Engineer: The site has a proline in an arginine-rich loop, next to a short strand. It belongs to a DUF5666 domain-containing protein, possibly just one domain of it, and the binder is a nanobody.

The target sequence is MNLSRRILPVMLLLPAAAMAQQPARRGPNGGPVVTADGHPIELVLSGTTLTLFVSEENGRPMSSARANGRVTVQAAGQTATVTLAPAEPNRLVGTLAAPLAPGARVVFTGTLSDGHRVTARYVVE

The starting binder is EVQLLESGGGLVQPGGSLRLSCAASGRTSSINGTGWFRQAPGKGREFVATIKVKKGKTYYGDSVKGRFTISRDNSKNTAYLQMNSLRAEDTAVYYCAAWGEYLTYSGQYVVVYYWGQGTQVTVSS

Backbone model:
């Protein structure tokens, strides 16, 4: 077995600039992005705050003024539903009872400001 | 894997012009669109402009529409942002972005982003 294949710290030897050139795989706000009915939706978790950033298909922020929806969170066999409130310019925000651990599942269901009803699914990393 | 190299930033007087470039290399056939976001101190990343790779359709943020023009040279895998009538409010680090959509086994599209290192634009006033 090649010793270099077993050493995870090898990636830590890369220069910061070279690490910044690796695929970030995250959206403009640092979270995972999925497309729901052609709309990119980015999930950001910060403590107990859950934020969805909604964009037009072209990446331009999409107003959340007339949007609504909820998330269902599932962790360790438990399920909870959180109603989201619109926040300018393109966010839907909710408050969780507790921070989500890696492996938790988040399902957004809602209506976007253009009237489309969408579903987006995420697994917390 | 896609690498992005930005260039063209600098210091410019109000009312002046700059042209940013973003050269893509690597697995560029997976890219659906490219563009710029910018980040001023103490703020999040703001959508600036995007261009679709195939048809060349362009999109602009409200704050730059009419002043900035995005274009692409497909033979060089390079996008350009012409910034005219620059204002102090345009001072920011400009990040080139590229993204592709990938269908997962769940039937949901995931959006994968690639980011450049950023180039500083400073409009002195």
């Amino acid at each position: 077995m090649n010793l270099s294949r077993r050493i995870l710290p090898v990636m830590l030897l890369l220069p910061a600039a070279a690490m910044a050139q690796q695929p970030a795989r995250r959206g403009p706000n640092g979270g995972p992005v999925v497309t729901a009915d052609g709309h990119p939706i980015e999930l950001v978790l910060s403590g107990t705050t859950l934020t969805l950033f909604v964009s037009e298909e072209n990446g331009r922020p999409m107003s959340s003024a007339r949007a609504n929806g909820r998330v269902t969170v599932q962790a360790a066999g438990q399920t909870a539903t959180v109603t989201l409130a619109p926040a300018e310019p393109n966010r839907l925000v909710g408050t969780l009872a507790a921070p989500l651990a890696p492996g938790a599942r988040v399902v957004f269901t809602g209506t976007l400001s253009d009237g489309h009803r969408v579903t987006a699914r995420y697994v917390v990393e | 894997e896609v690498q992005l190299l930005e260039s063209g930033g600098g210091l410019v007087q109000p009312g002046g012009s700059l042209r940013l470039s973003c050269a893509a290399s690597g697995r560029t056939s997976s890219i659906n669109g490219t563009g710029w976001f910018r980040q001023a101190p103490g703020k999040g990343r703001e959508f600036v402009a995007t261009i679709k790779v195939k048809k060349g359709k362009t999109y602009y943020g409200d704050s730059v529409k009419g002043r900035f023009t995005i274009s692409r040279d497909n033979s060089k895998n390079t996008a350009y942002l012409q910034m005219n009538s620059l204002r102090a409010e345009d001072t920011a680090v400009y990040y080139c972005a590229a993204w592709g959509e990938y269908l997962t086994y769940s039937g949901q599209y995931v959006v994968v982003y690639y980011w450049g290192q950023g180039t500083q634009v400073t409009v002195s006033s």

Analyst: Every structure and binding outcome here comes from computation, not measurement. Numbering runs sequentially along each chain, without an antibody scheme. Each trial is compared with the parent sequence, the best design so far.

Engineer: The first trial is Y113L, in CDR3. The tyrosine rests against target R26, G27, P28 and V33, and its backbone hydrogen-bonds to that of target R25. Is the effect on affinity positive, negative or null?

Analyst: Strongly negative, as predicted. No reliable pose emerges. Leucine is hydrophobic, but probably cannot match a flat ring against the glycine and proline.

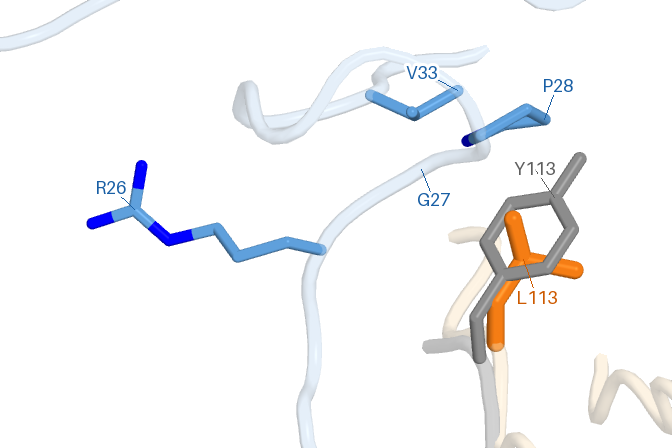
Y113L on the parent's pose beside target R26, G27, P28 and V33, with the old side chain gray, the new one orange and the target blue. Throughout, dashed lines are the polar contacts of just the one model drawn; the text goes by what most predictions agree on, which may be fewer bonds.

Engineer: I'm thinking about T50L in CDR2, where threonine hydrogen-bonds to the backbone of target N58. Worth it?

Analyst: Probably not; predicted binding falls sharply, and the binder's placement becomes uncertain. Leucine is bulkier and lacks a hydroxyl, and either could matter.

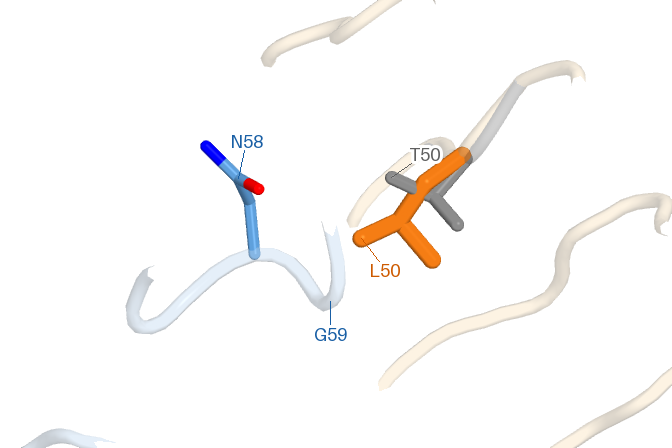
T50L on the parent's pose, with target N58 and G59.

Engineer: Next come Q108G, V110Y and Y113F together in CDR3. Q108 lies against target V34 and R121, hydrogen-bonding to the latter's backbone. V110 grazes target V33 and V34, and Y113 covers the proline loop. Do these sacrifice binding strength?

Analyst: Yes, a great deal in the prediction, with no dependable pose. Glycine removes the side chain at 108, tyrosine adds bulk at 110, and phenylalanine drops the hydroxyl at 113. Their effects cannot be separated.

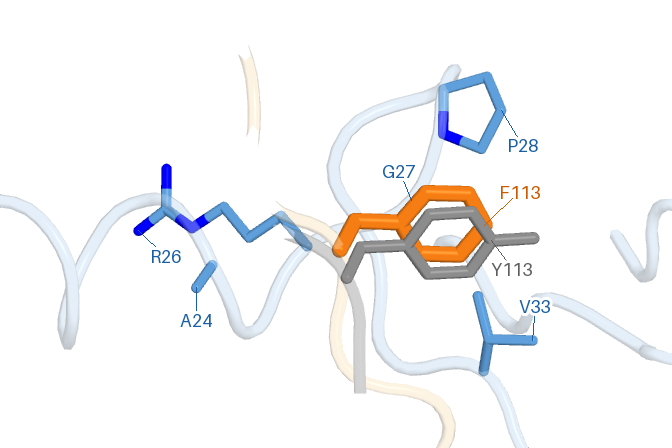
Y113F with target A24, R26, G27, P28 and V33.

Engineer: Predict the consequence of Y113R, replacing the ring on target P28, for target engagement.

Analyst: Probably much weaker engagement. The model finds no convincing arrangement. Arginine may fit poorly where the ring lay, and it brings positive charge toward target R25 and R26.

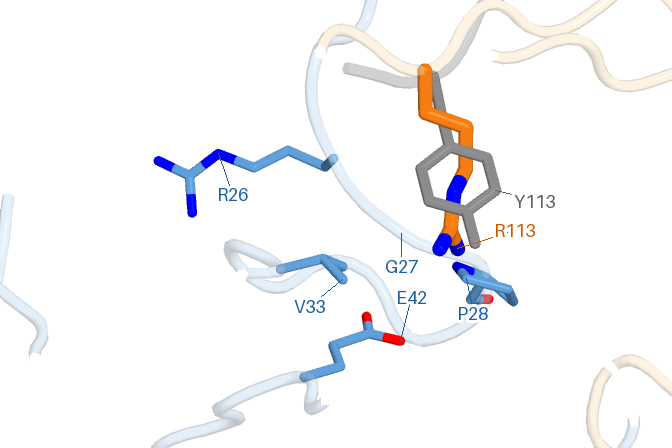
Y113R on the parent's pose, with target R26, G27, P28, V33 and E42.

Engineer: What about Y113K, at that same contact with the loop and target V33: positive, negative or null?

Analyst: Negative, with a large predicted loss and no settled pose. A flexible, charged chain seems a poor substitute for a broad ring.

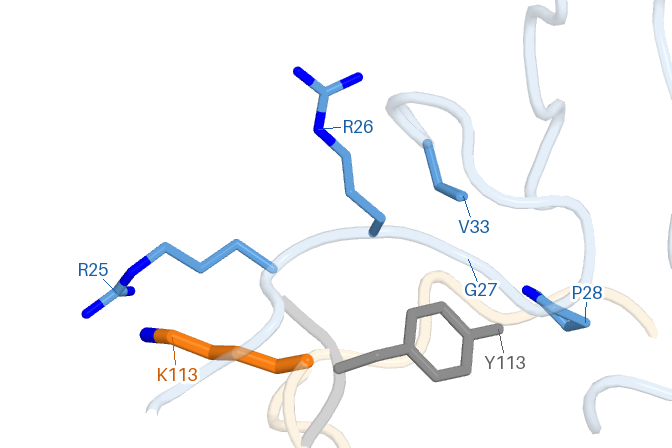
Y113K on the parent's pose, with target R25 through P28 and V33.

Engineer: Is Y113Q worth it? It puts a neutral amide where tyrosine meets target G27 and P28.

Analyst: Probably not; binding is predicted to drop steeply, again without a trustworthy pose. Since glutamine is uncharged, repulsion alone cannot explain the losses here. Lost packing is the likelier common cause.

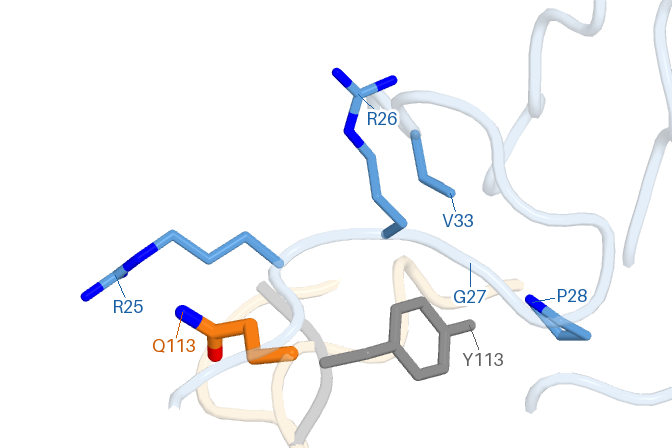
Y113Q on the parent's pose, with target R25 through P28 and V33.

Engineer: Now Y59F, Q108Y and Y114E. Y59 in CDR2 leans on target N58, Q108 meets target V34 and R121, and Y114 in CDR3 just brushes target R25. Does the combination cost binding strength?

Analyst: Yes, heavily, according to the prediction, and the docking is unresolved. Losing the glutamine's hydrogen bond could contribute, but no single swap can be blamed.

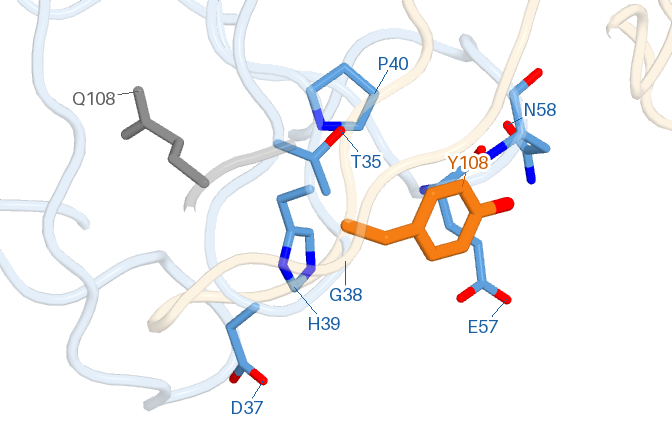
Q108Y on the parent's pose, with target T35, D37 through P40, E57 and N58.

Engineer: Predict what Y113W does to engagement, with a larger ring replacing the one on target R26 through P28.

Analyst: Probably weaker engagement. The binder adopts a different pose, with W113 against target A98 and P99. The larger ring may not fit the original spot. The starting design remains the parent sequence.

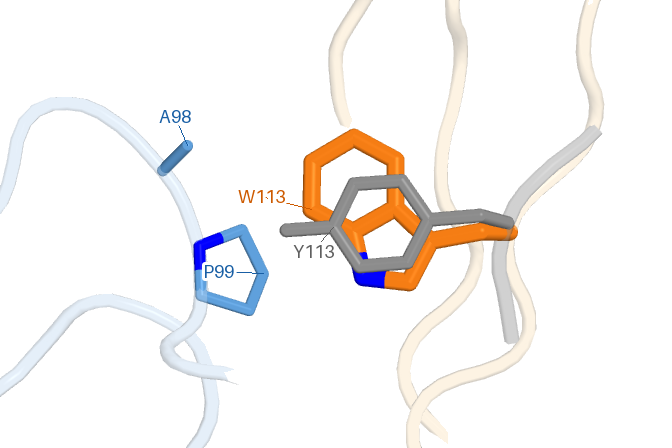
Y113W with target A98 and P99, the old binder laid onto the new pose.

Engineer: The next trial combines T50S, Y59I and V111T. T50 bonds to the backbone of target N58, and Y59 touches that residue. V111 in CDR3 sits against target V33, their backbones hydrogen-bonded. Positive, negative or null?

Analyst: Positive in the prediction, so all three enter the parent sequence. The pose shifts. S50 keeps the hydrogen bond, consistent with a preference for a small hydroxyl side chain. I59 touches target R60 as well as N58. T111 retains the V33 contacts and adds hydrogen bonding to target T35. Any of these could help, and none is tested alone.

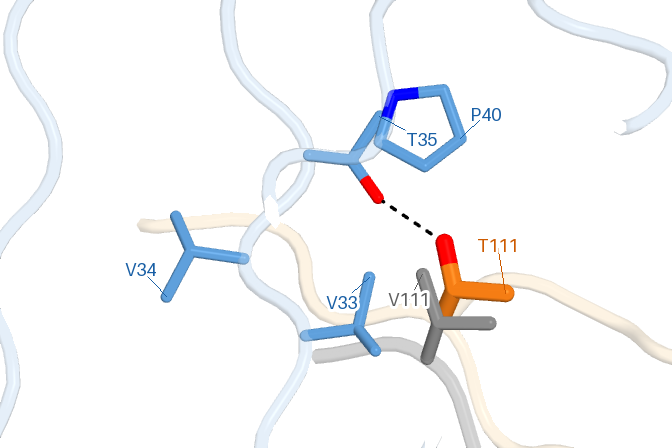
V111T with target V33, V34, T35 and P40.

Engineer: On this parent, Y113 still covers target R26, G27, P28 and V33. I'm considering Y113E. Worth it?

Analyst: Probably not; a large fall in binding is predicted, with no credible pose. Glutamate complements the nearby arginines in charge, but that apparently cannot replace the ring's packing.

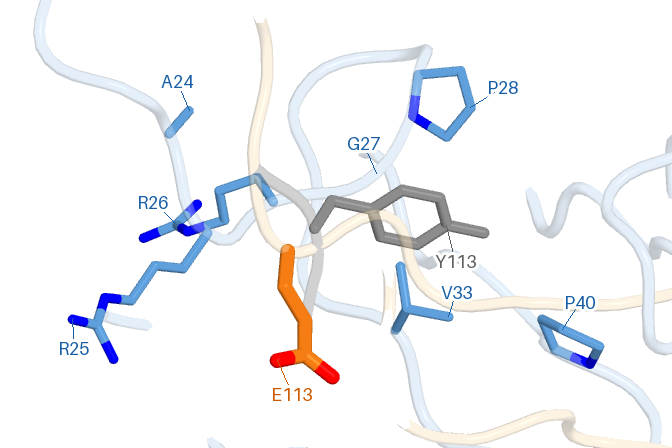
Y113E on the parent's pose, with target A24 through P28, V33 and P40.

Engineer: Does Y113W, at that same loop contact, sacrifice strength in the shifted pose?

Analyst: Yes, predicted strength drops greatly, and this time no clear pose appears. Being aromatic is not enough; tyrosine's size and shape probably matter.

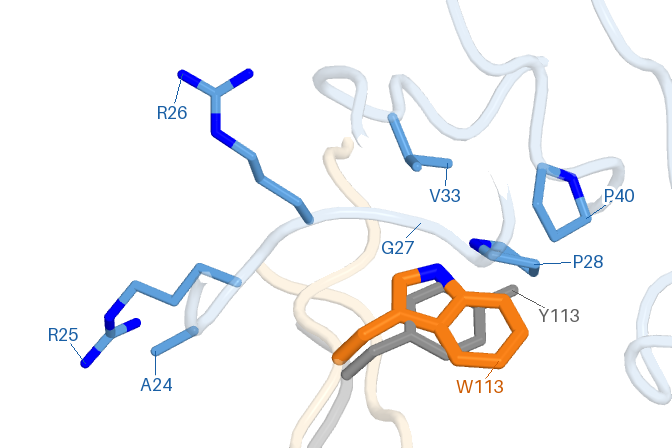
Y113W with target A24 through P28, V33 and P40.

Engineer: S106 in CDR3 hydrogen-bonds through its backbone to target R121. Predict engagement after S106T.

Analyst: Probably no real change. T106 makes the same bond, as expected for a main-chain contact. The parent sequence keeps serine.

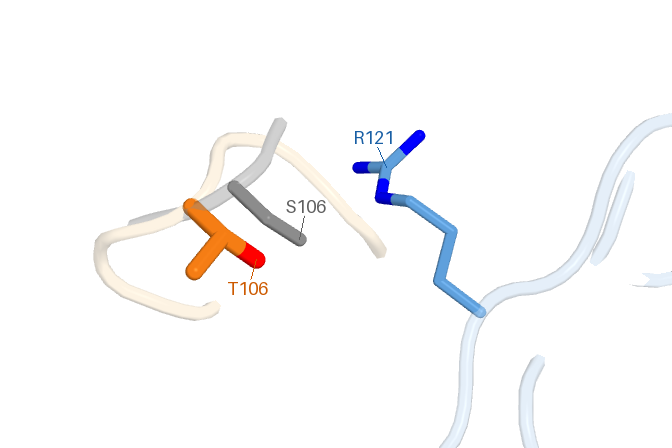
S106T with target R121, the old binder laid onto the new pose.

Engineer: Take Q108E, V112E and Y113I together. Q108 meets target V34 and R121, V112 rests on target R25, and Y113 lies over the proline loop. Which way does affinity go?

Analyst: Far down in the prediction, and the binder cannot be placed with confidence. The glutamates might have paired with target arginines, but losing tyrosine could mask any benefit. Their own effects stay unknown.

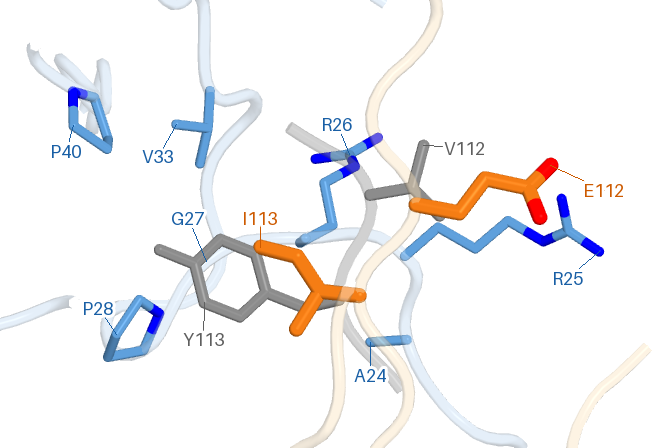
Y113I and V112E on the parent's pose, with target A24 through P28, V33 and P40.

Engineer: Y102 in CDR3 has no lasting contact with the target. Is Y102R worth it?

Analyst: Probably, yes. A gain in binding is predicted, and the swap joins the parent sequence. R102 has no lasting contact either, so the contacts do not explain the gain.

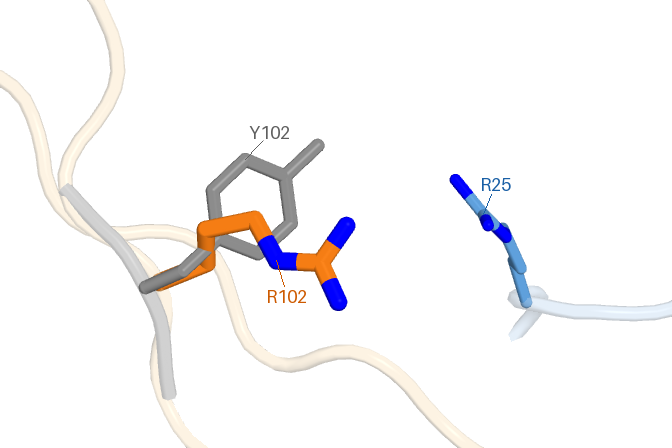
Y102R with target R25.

Engineer: T111 pairs with the backbone of target V33, touches its side chain and hydrogen-bonds to target T35. Does T111R sacrifice binding strength?

Analyst: No, predicted strength improves, and the swap is kept. R111 preserves the V33 contacts, lies against target P40 and hydrogen-bonds to the backbone of target E57. It gives up bonding to target T35, but binder E101 now bonds there. Arginine's reach probably helps by linking the strand to a neighboring loop.

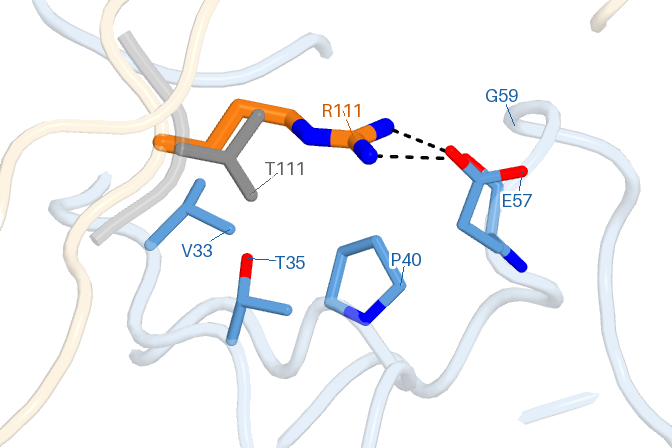
T111R with target V33, T35, P40, E57 and G59.

Engineer: Which design comes out best overall?

Analyst: The one carrying T50S, Y59I, Y102R and V111R, the last reached by way of threonine. Its interface is confidently modelled, and its predicted binding is far better than at the start.

Its sequence is EVQLLESGGGLVQPGGSLRLSCAASGRTSSINGTGWFRQAPGKGREFVASIKVKKGKTIYGDSVKGRFTISRDNSKNTAYLQMNSLRAEDTAVYYCAAWGERLTYSGQYVRVYYWGQGTQVTVSS

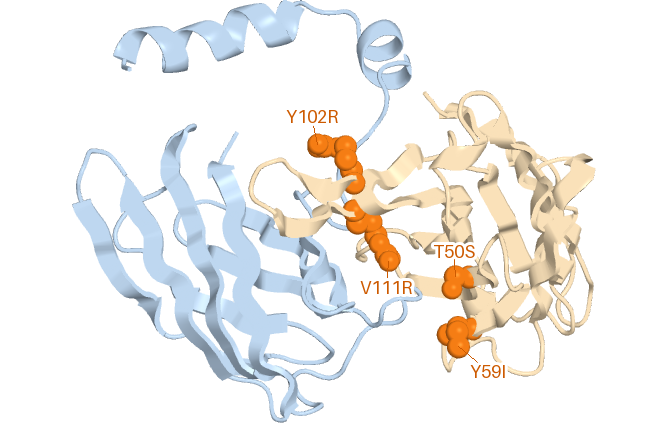
The final complex, with the target pale blue, the binder pale orange and side chains that differ from the start as orange spheres.

Engineer: What does this target want from a binder?

Analyst: The predictions favor tyrosine at binder 113, over target R26 through P28 and V33. Binder F37, R45 and W115 also surround that proline. Along the target strand, binder Y109 and R111 pair through their backbones with T35 and V33, and the long arginine reaches target P40 and E57. Binder Q108 holds target V34 and R121, though it is never changed alone.

At the target's other loop, the predictions favor a small hydroxyl side chain at binder 50 for the N58 backbone. Binder I59 and F47 supply hydrophobic packing, and K52 forms a salt bridge with target E57. Arginine is favored at binder 102 for unclear reasons, while 106 accepts serine or threonine.

The swaps to avoid, by these predictions, are leucine at binder 50 and aliphatic, charged, amide or larger aromatic replacements for Y113.